Side-chain replacements in a nanobody designed against a camel F-box protein

The target was F-box only protein 39-like from Camelus, possibly a single domain of it: MEQSSQSQHLCPHLSSPLALFQKLTFEFNNNHESLDEELHLLILSCRKLFYFKIWAFLDVKFVERILKSQEEGQCALRTLKVRIYTNRCETNEEDRTLREIYRKYRKLIDSELNYFVIAYPMM

The starting nanobody had the sequence: EVQLVESGGGLVQAGGSLRLFCAASGFTLSNAIVAWLRQAPGKRREWVALIISKDLPNYADSVKDRFTISRDNAKNTVSLQMNSLKPEDTAIYFCARLLSIGNWLWGQGTQVTVSS

The site combined a helical face of the target, bearing Pro17, Leu18, Glu38, Leu41, Leu42 and Ser45, with a strand running through Thr25, Phe26 and Phe28. Target Phe21, Glu33 and Leu35 lay in adjoining loops. The nanobody, numbered sequentially, met this surface with its three CDR loops and part of its framework. All structures were computed, and each verdict on binding came from calculation rather than experiment. Every trial was built on and compared with the incumbent, the best design up to that point.

The first trial changed leucine 50 to arginine in CDR2, where the leucine had packed against target Phe21 and Leu42. The variant ranked far worse and could not be docked with confidence. A long, charged side chain was probably a poor fit between two hydrophobic residues that offered it no counter-charge.

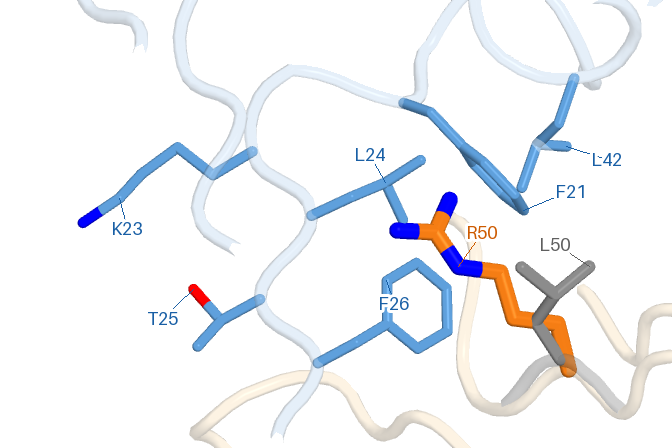
Leucine 50 to arginine, overlaid on the earlier design's pose near target Phe21 and Leu42, with the old side chain gray, the new one orange and target residues blue. The close-ups each come from a single predicted structure, whose polar contacts are dashed; the text counts only contacts that most of the models share.

The second trial combined asparagine 58 to glutamine in CDR2 with isoleucine 101 to arginine in CDR3. The asparagine had hydrogen-bonded to the backbone of target Thr25 and rested on Phe26, while the isoleucine lay against target Leu41 and Leu44. Computed binding went down, and no reliable pose emerged. Glutamine's extra length or a charge placed against leucines could each have been responsible.

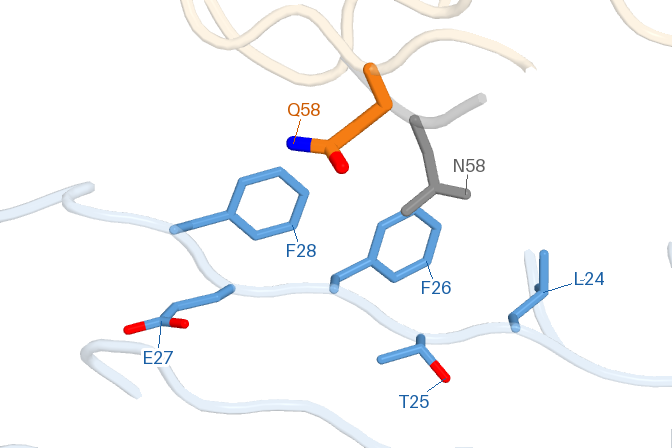
Asparagine 58 to glutamine, beside target Thr25 and Phe26.

In CDR1, the third trial replaced isoleucine 33 with tyrosine. The isoleucine had packed on target Glu38 and Leu42. This design ranked lower, with an uncertain placement on the target. The ring may have been too large for the space against the helix.

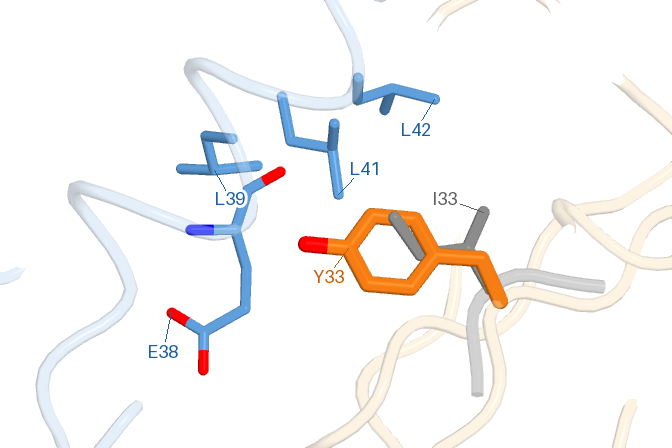
Isoleucine 33 to tyrosine, near target Glu38 and Leu42.

The fourth trial paired asparagine 58 to threonine, at the contact with target Thr25 and Phe26, with leucine 98 to proline in CDR3, where the leucine touched target Leu41 and Ser45. The ranking was about level. Threonine kept both of asparagine's contacts, whereas proline only grazed Ser45. In a shifted pose, binder Ile52 reached target Phe28 and Leu35, and binder Ser100 took over a hydrogen bond to Ser45 from Gly102. Gains and losses may have cancelled, and the starting design remained the incumbent.

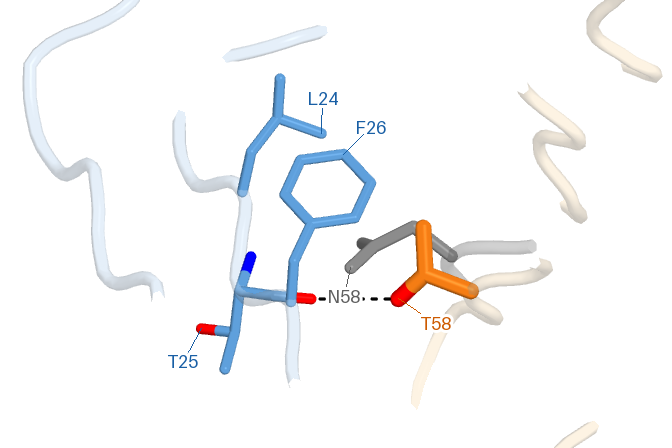
Asparagine 58 to threonine, with target Leu24, Thr25 and Phe26.

The fifth trial changed leucine 50 to phenylalanine, against target Phe21 and Leu42, and leucine 105 to tryptophan, at a CDR3 position that had only brushed target His9. The pair was predicted to weaken binding and gave no dependable pose. Phenylalanine preserved the hydrophobic character of position 50, so crowding was a plausible cause, although the tryptophan could not be excluded.

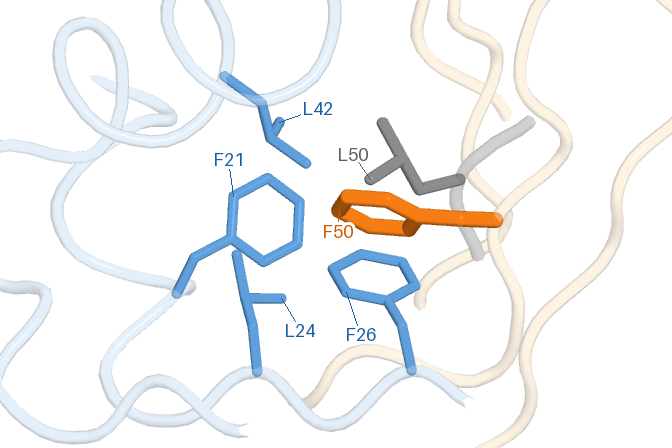
Leucine 50 to phenylalanine, near target Phe21, Phe26 and Leu42.

Leucine 56 to phenylalanine and tryptophan 104 to serine made up the sixth trial. The CDR2 leucine had packed on target Phe28 and Leu35, and the CDR3 tryptophan on target Leu18 and Leu42. The result ranked worse. Phenylalanine kept the old contacts and added target Asn30, but serine left both leucines for target Ser16 and Pro17. As the pose moved, binder Ser53 traded its hydrogen bonds to target Glu38 for one to Glu33, and binder Leu50 lost Leu42. Removal of the tryptophan's broad hydrophobic surface seemed the likelier cause.

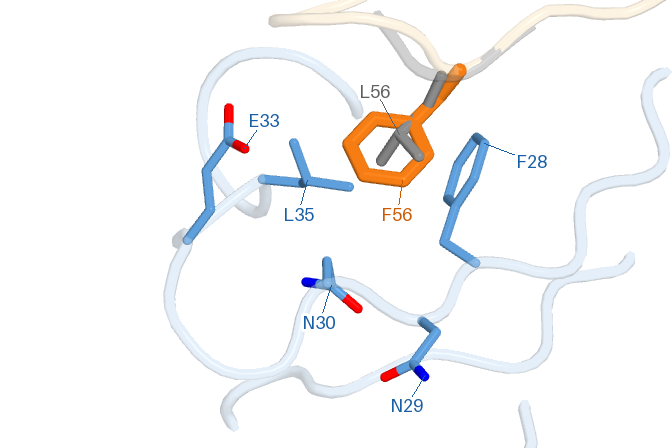
Leucine 56 to phenylalanine, among target Phe28, Asn30 and Leu35.

The seventh trial changed isoleucine 33 to asparagine and tryptophan 104 to asparagine. Both original residues had touched target Leu42, the first alongside Glu38 and the second alongside Leu18. Computed binding fell sharply, and the complex could not be modelled with confidence. Two polar amides presumably made poor substitutes for the hydrophobic cover around Leu42, though their separate effects were unknown.

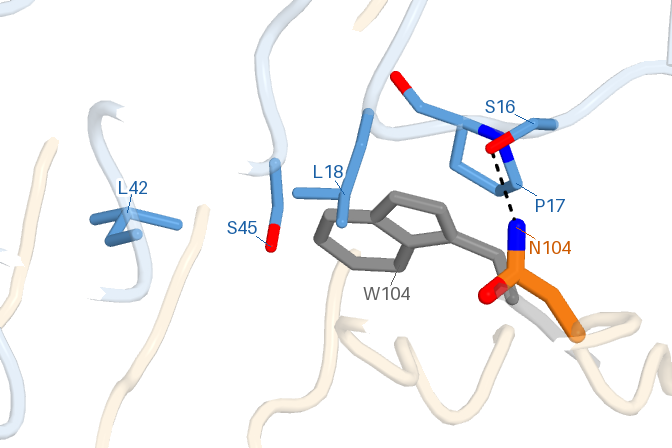
Tryptophan 104 to asparagine, near target Leu18 and Leu42.

The eighth trial made one replacement in CDR3, glycine 102 to serine, where the glycine's backbone had hydrogen-bonded to target Ser45. Predicted binding was essentially unchanged, and the incumbent was kept. The bond survived a shift in pose, probably because it did not depend on a side chain.

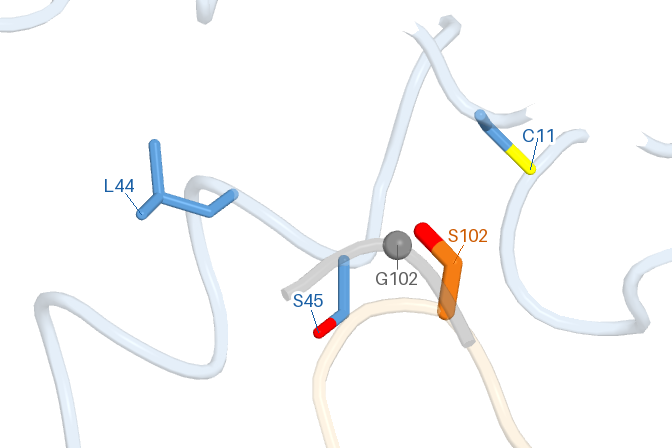
Glycine 102 to serine, beside target Leu44 and Ser45.

In the ninth trial, alanine 35 to tryptophan in CDR1 accompanied serine 100 to aspartate in CDR3. The alanine had packed on target Phe21, and the serine had made only glancing contact with target Leu41 and Ser45. The design ranked lower and lacked a trustworthy pose. Tryptophan may have overfilled the alanine's space, but the added charge could also have contributed.

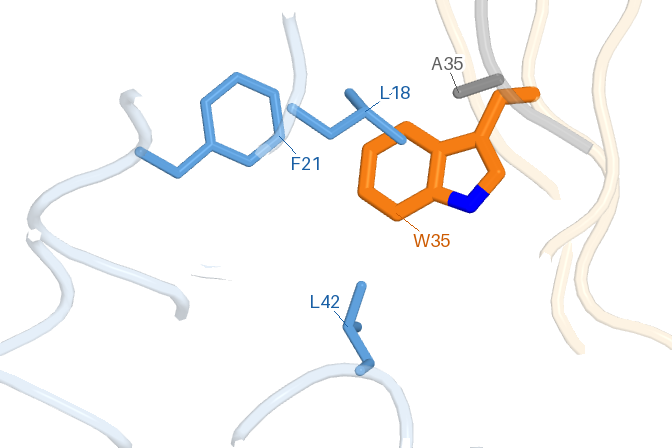
Alanine 35 to tryptophan, near target Leu18, Phe21 and Leu42.

The tenth trial altered CDR2 with leucine 50 to proline and leucine 56 to isoleucine. The former leucine had touched target Phe21 and Leu42, the latter Phe28 and Leu35. The variant ranked much lower, and its binding mode was unresolved. Proline, which restricts the backbone and lacks an amide hydrogen, may have distorted the start of the loop, although isoleucine's different branching was not tested alone.

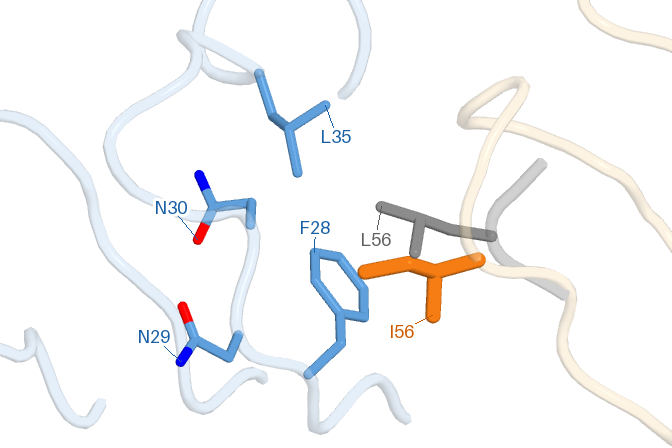
Leucine 56 to isoleucine, overlaid on the earlier design's pose near target Phe28 and Leu35.

The eleventh trial joined alanine 35 to leucine, facing target Phe21, with asparagine 58 to tyrosine, at target Thr25 and Phe26. Together they were predicted to weaken binding. Tyrosine retained the asparagine's contacts and also packed on Thr25, but the leucine met target Pro17 and Leu18 instead of Phe21. The pose shifted, bringing binder Ile52 onto target Phe28 and drawing binder Leu50 off Leu42. The added bulk may have displaced the nanobody from a better fit.

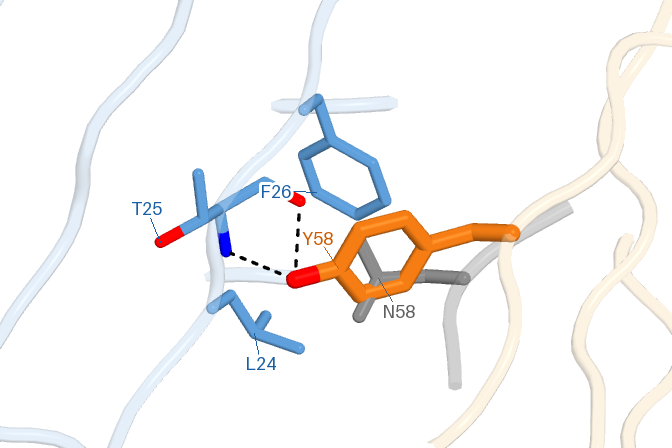
Asparagine 58 to tyrosine, with target Leu24, Thr25 and Phe26.

The twelfth trial introduced isoleucine 33 to histidine, against target Glu38 and Leu42, and leucine 98 to methionine, against target Leu41 and Ser45. Computed binding dropped steeply, with no credible pose. Methionine was the more conservative change, and every design lacking the binder's Ile33 had ranked worse, so suspicion fell mainly on the polar histidine ring.

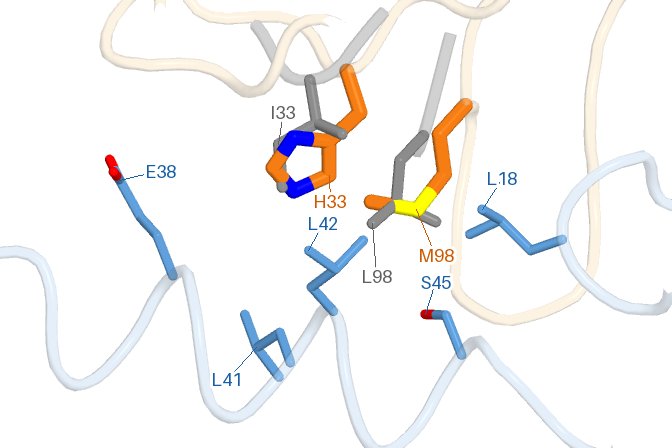
Isoleucine 33 to histidine and leucine 98 to methionine, near target Glu38, Leu41, Leu42 and Ser45.

The thirteenth trial changed asparagine 58 to serine, at the hydrogen bond to the target's Thr25 backbone and the contact with Phe26. It ranked better and became the incumbent. Serine preserved both interactions, and the pose adjusted. Binder Asp61 formed a salt bridge with target Lys23, binder Trp104 reached Phe21 and binder Leu37 reached Ala19, while Leu37 and binder Trp106 left target Pro17. A shorter side chain that could still hydrogen-bond may have let the nanobody settle more favorably against the strand.

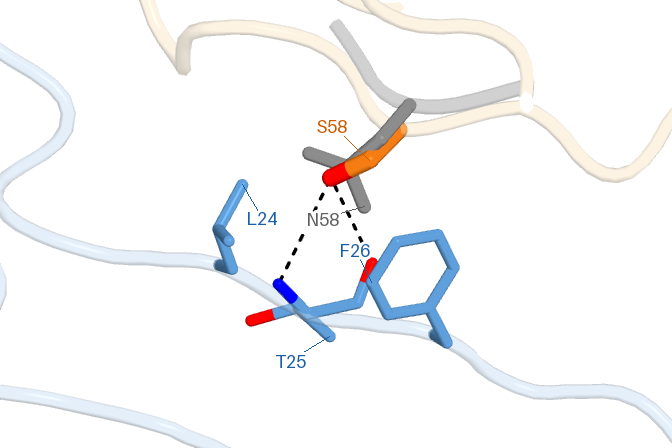
Asparagine 58 to serine, beside target Leu24, Thr25 and Phe26.

With Ser58 carried forward, the fourteenth trial combined leucine 56 to tyrosine, against target Phe28 and Leu35, with glycine 102 to proline, at the backbone hydrogen bond to target Ser45. The variant ranked worse. Tyrosine kept the leucine's contacts, added target Asn30 and Glu33, and hydrogen-bonded to the latter. Proline packed on target Arg47 but lost the Ser45 bond, and the salt bridge to target Lys23 disappeared as the pose moved. Those polar losses may have outweighed the added packing.

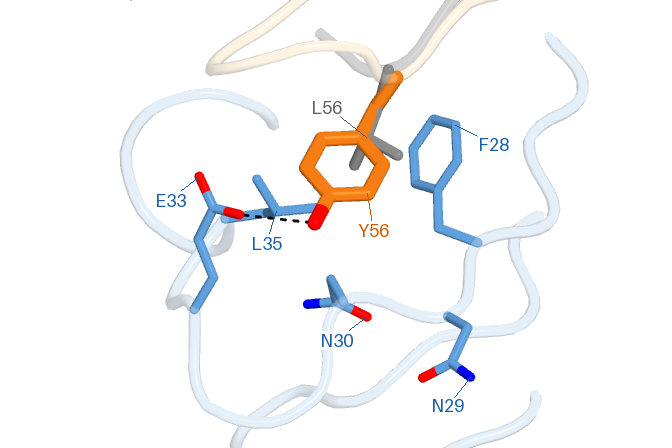
Leucine 56 to tyrosine, among target Phe28, Asn30, Glu33 and Leu35.

The fifteenth trial paired leucine 56 to tyrosine with lysine 54 to glycine, both in CDR2. The leucine had packed on target Phe28 and Leu35, and the lysine had lain against target Glu33 in a salt bridge. Computed binding went up, and both replacements entered the incumbent. Glycine scarcely touched Glu33, but tyrosine hydrogen-bonded to it and to the target's Asn29 backbone while packing on Phe28, Asn30 and Leu35. Binder Leu50 and Ile52 also gained target Phe26 and Phe28, respectively. The contrast with the preceding trial suggested that proline had been the liability there, although the shares of glycine and tyrosine in this gain remained unresolved.

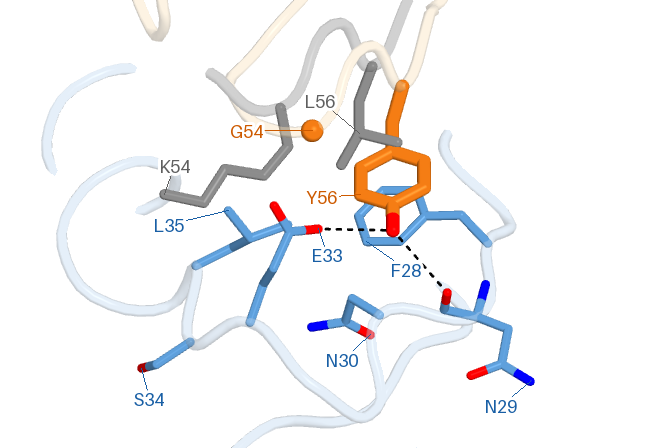
Leucine 56 to tyrosine and lysine 54 to glycine, near target Phe28, Asn29, Asn30, Glu33 and Leu35.

The sixteenth trial changed glycine 102 to alanine, where the backbone hydrogen-bonded to target Ser45. The ranking held about steady, so glycine was retained. Alanine kept the bond, as serine had, suggesting that a small side chain was tolerated but added little.

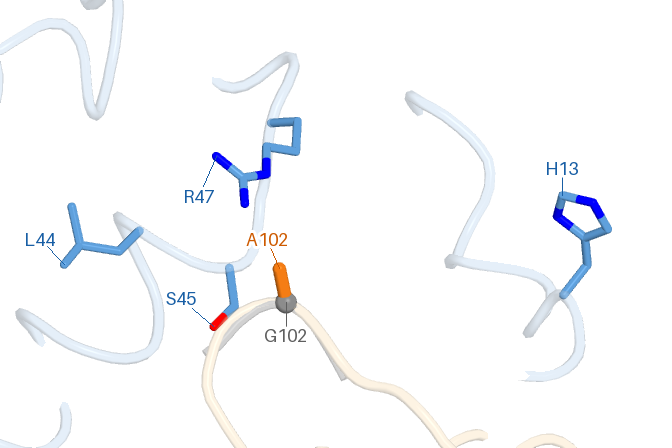
Glycine 102 to alanine, near target Leu44, Ser45 and Arg47.

The seventeenth trial combined leucine 50 to valine with isoleucine 101 to leucine. The original residues had packed on target Phe21, Phe26 and Leu42, and on target Leu41 and Leu44, respectively. The pair was predicted to strengthen binding and was carried forward. Valine touched only Phe21, and the new leucine kept the isoleucine's partners. The contacts did not explain the gain, and neither replacement could be credited separately.

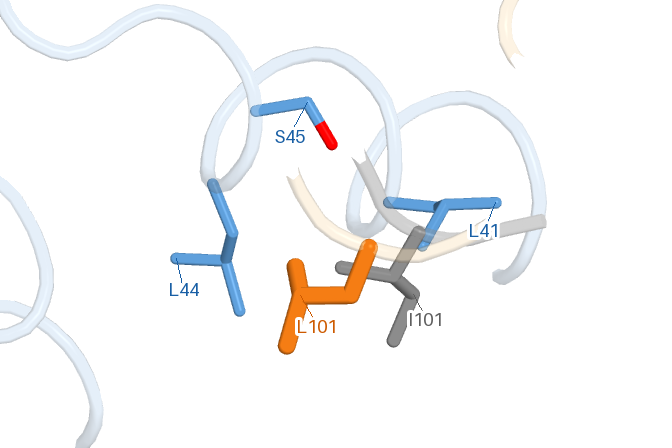
Isoleucine 101 to leucine, beside target Leu41, Leu44 and Ser45.

The eighteenth trial changed tyrosine 56 to threonine and serine 100 to arginine. The tyrosine had packed on target Phe28, Asn30 and Leu35 and hydrogen-bonded to the Asn29 backbone, while the serine lightly touched target Leu41 and Ser45. The design ranked far lower, and no convincing pose was found. Threonine was probably too short to span the tyrosine's contacts, although arginine may also have interfered.

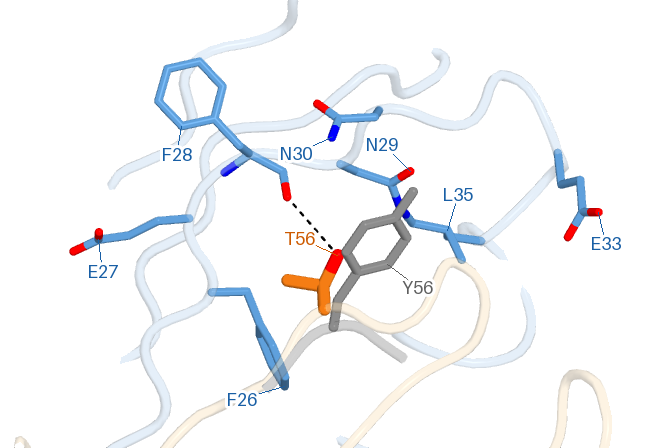
Tyrosine 56 to threonine, near target Phe28, Asn29, Asn30 and Leu35.

The best design was therefore that of the seventeenth trial, carrying Val50, Gly54, Tyr56, Ser58 and Leu101. It ranked far better than the start and had a confidently predicted interface, though its binding was never measured.

Its sequence was: EVQLVESGGGLVQAGGSLRLFCAASGFTLSNAIVAWLRQAPGKRREWVAVIISGDYPSYADSVKDRFTISRDNAKNTVSLQMNSLKPEDTAIYFCARLLSLGNWLWGQGTQVTVSS

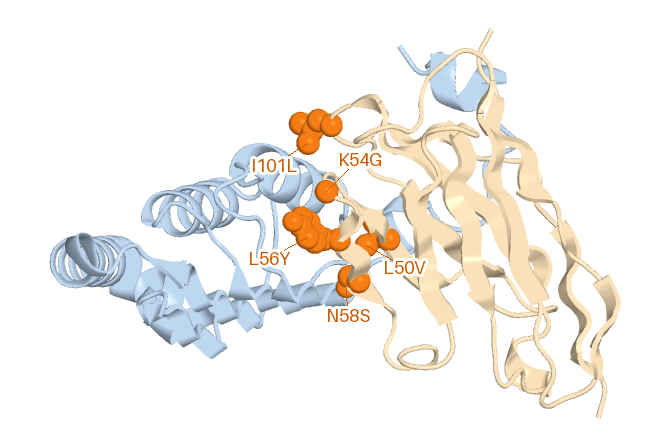
The whole final complex, with the target pale blue, the binder pale orange and the side chains that differ from the start as orange spheres.

The predictions favored a hydrophobic center of well-matched side chains. Binder Ile33 and Trp104 covered target Leu42, with the tryptophan also reaching Leu18, and binder Leu98 and Leu101 lay along target Leu41. Target Phe21 was met by binder Trp47 and the compact Ala35 and Val50, while binder Ile52 packed on target Phe26, Phe28 and Leu39.

Around this center, the models favored hydrogen bonding from the binder's serine at 58 to the target's Thr25 backbone, from its Ser53 to Glu38, and from the backbone of a small residue at 102 to Ser45. Binder Asp61 paired with target Lys23. Tyrosine at binder position 56, accompanied by glycine at 54, supplied both packing and hydrogen bonding around target Phe28 and Asn29.

On the binder, the predictions argued against bulk at 35, 50 and 58, charge at 50, 100 and 101, proline at 50 and 102, and the loss of Ile33, Tyr56 or Trp104. Only the warnings about arginine at 50 and tyrosine at 33 rested on single replacements; the others came from pairs and were less certain.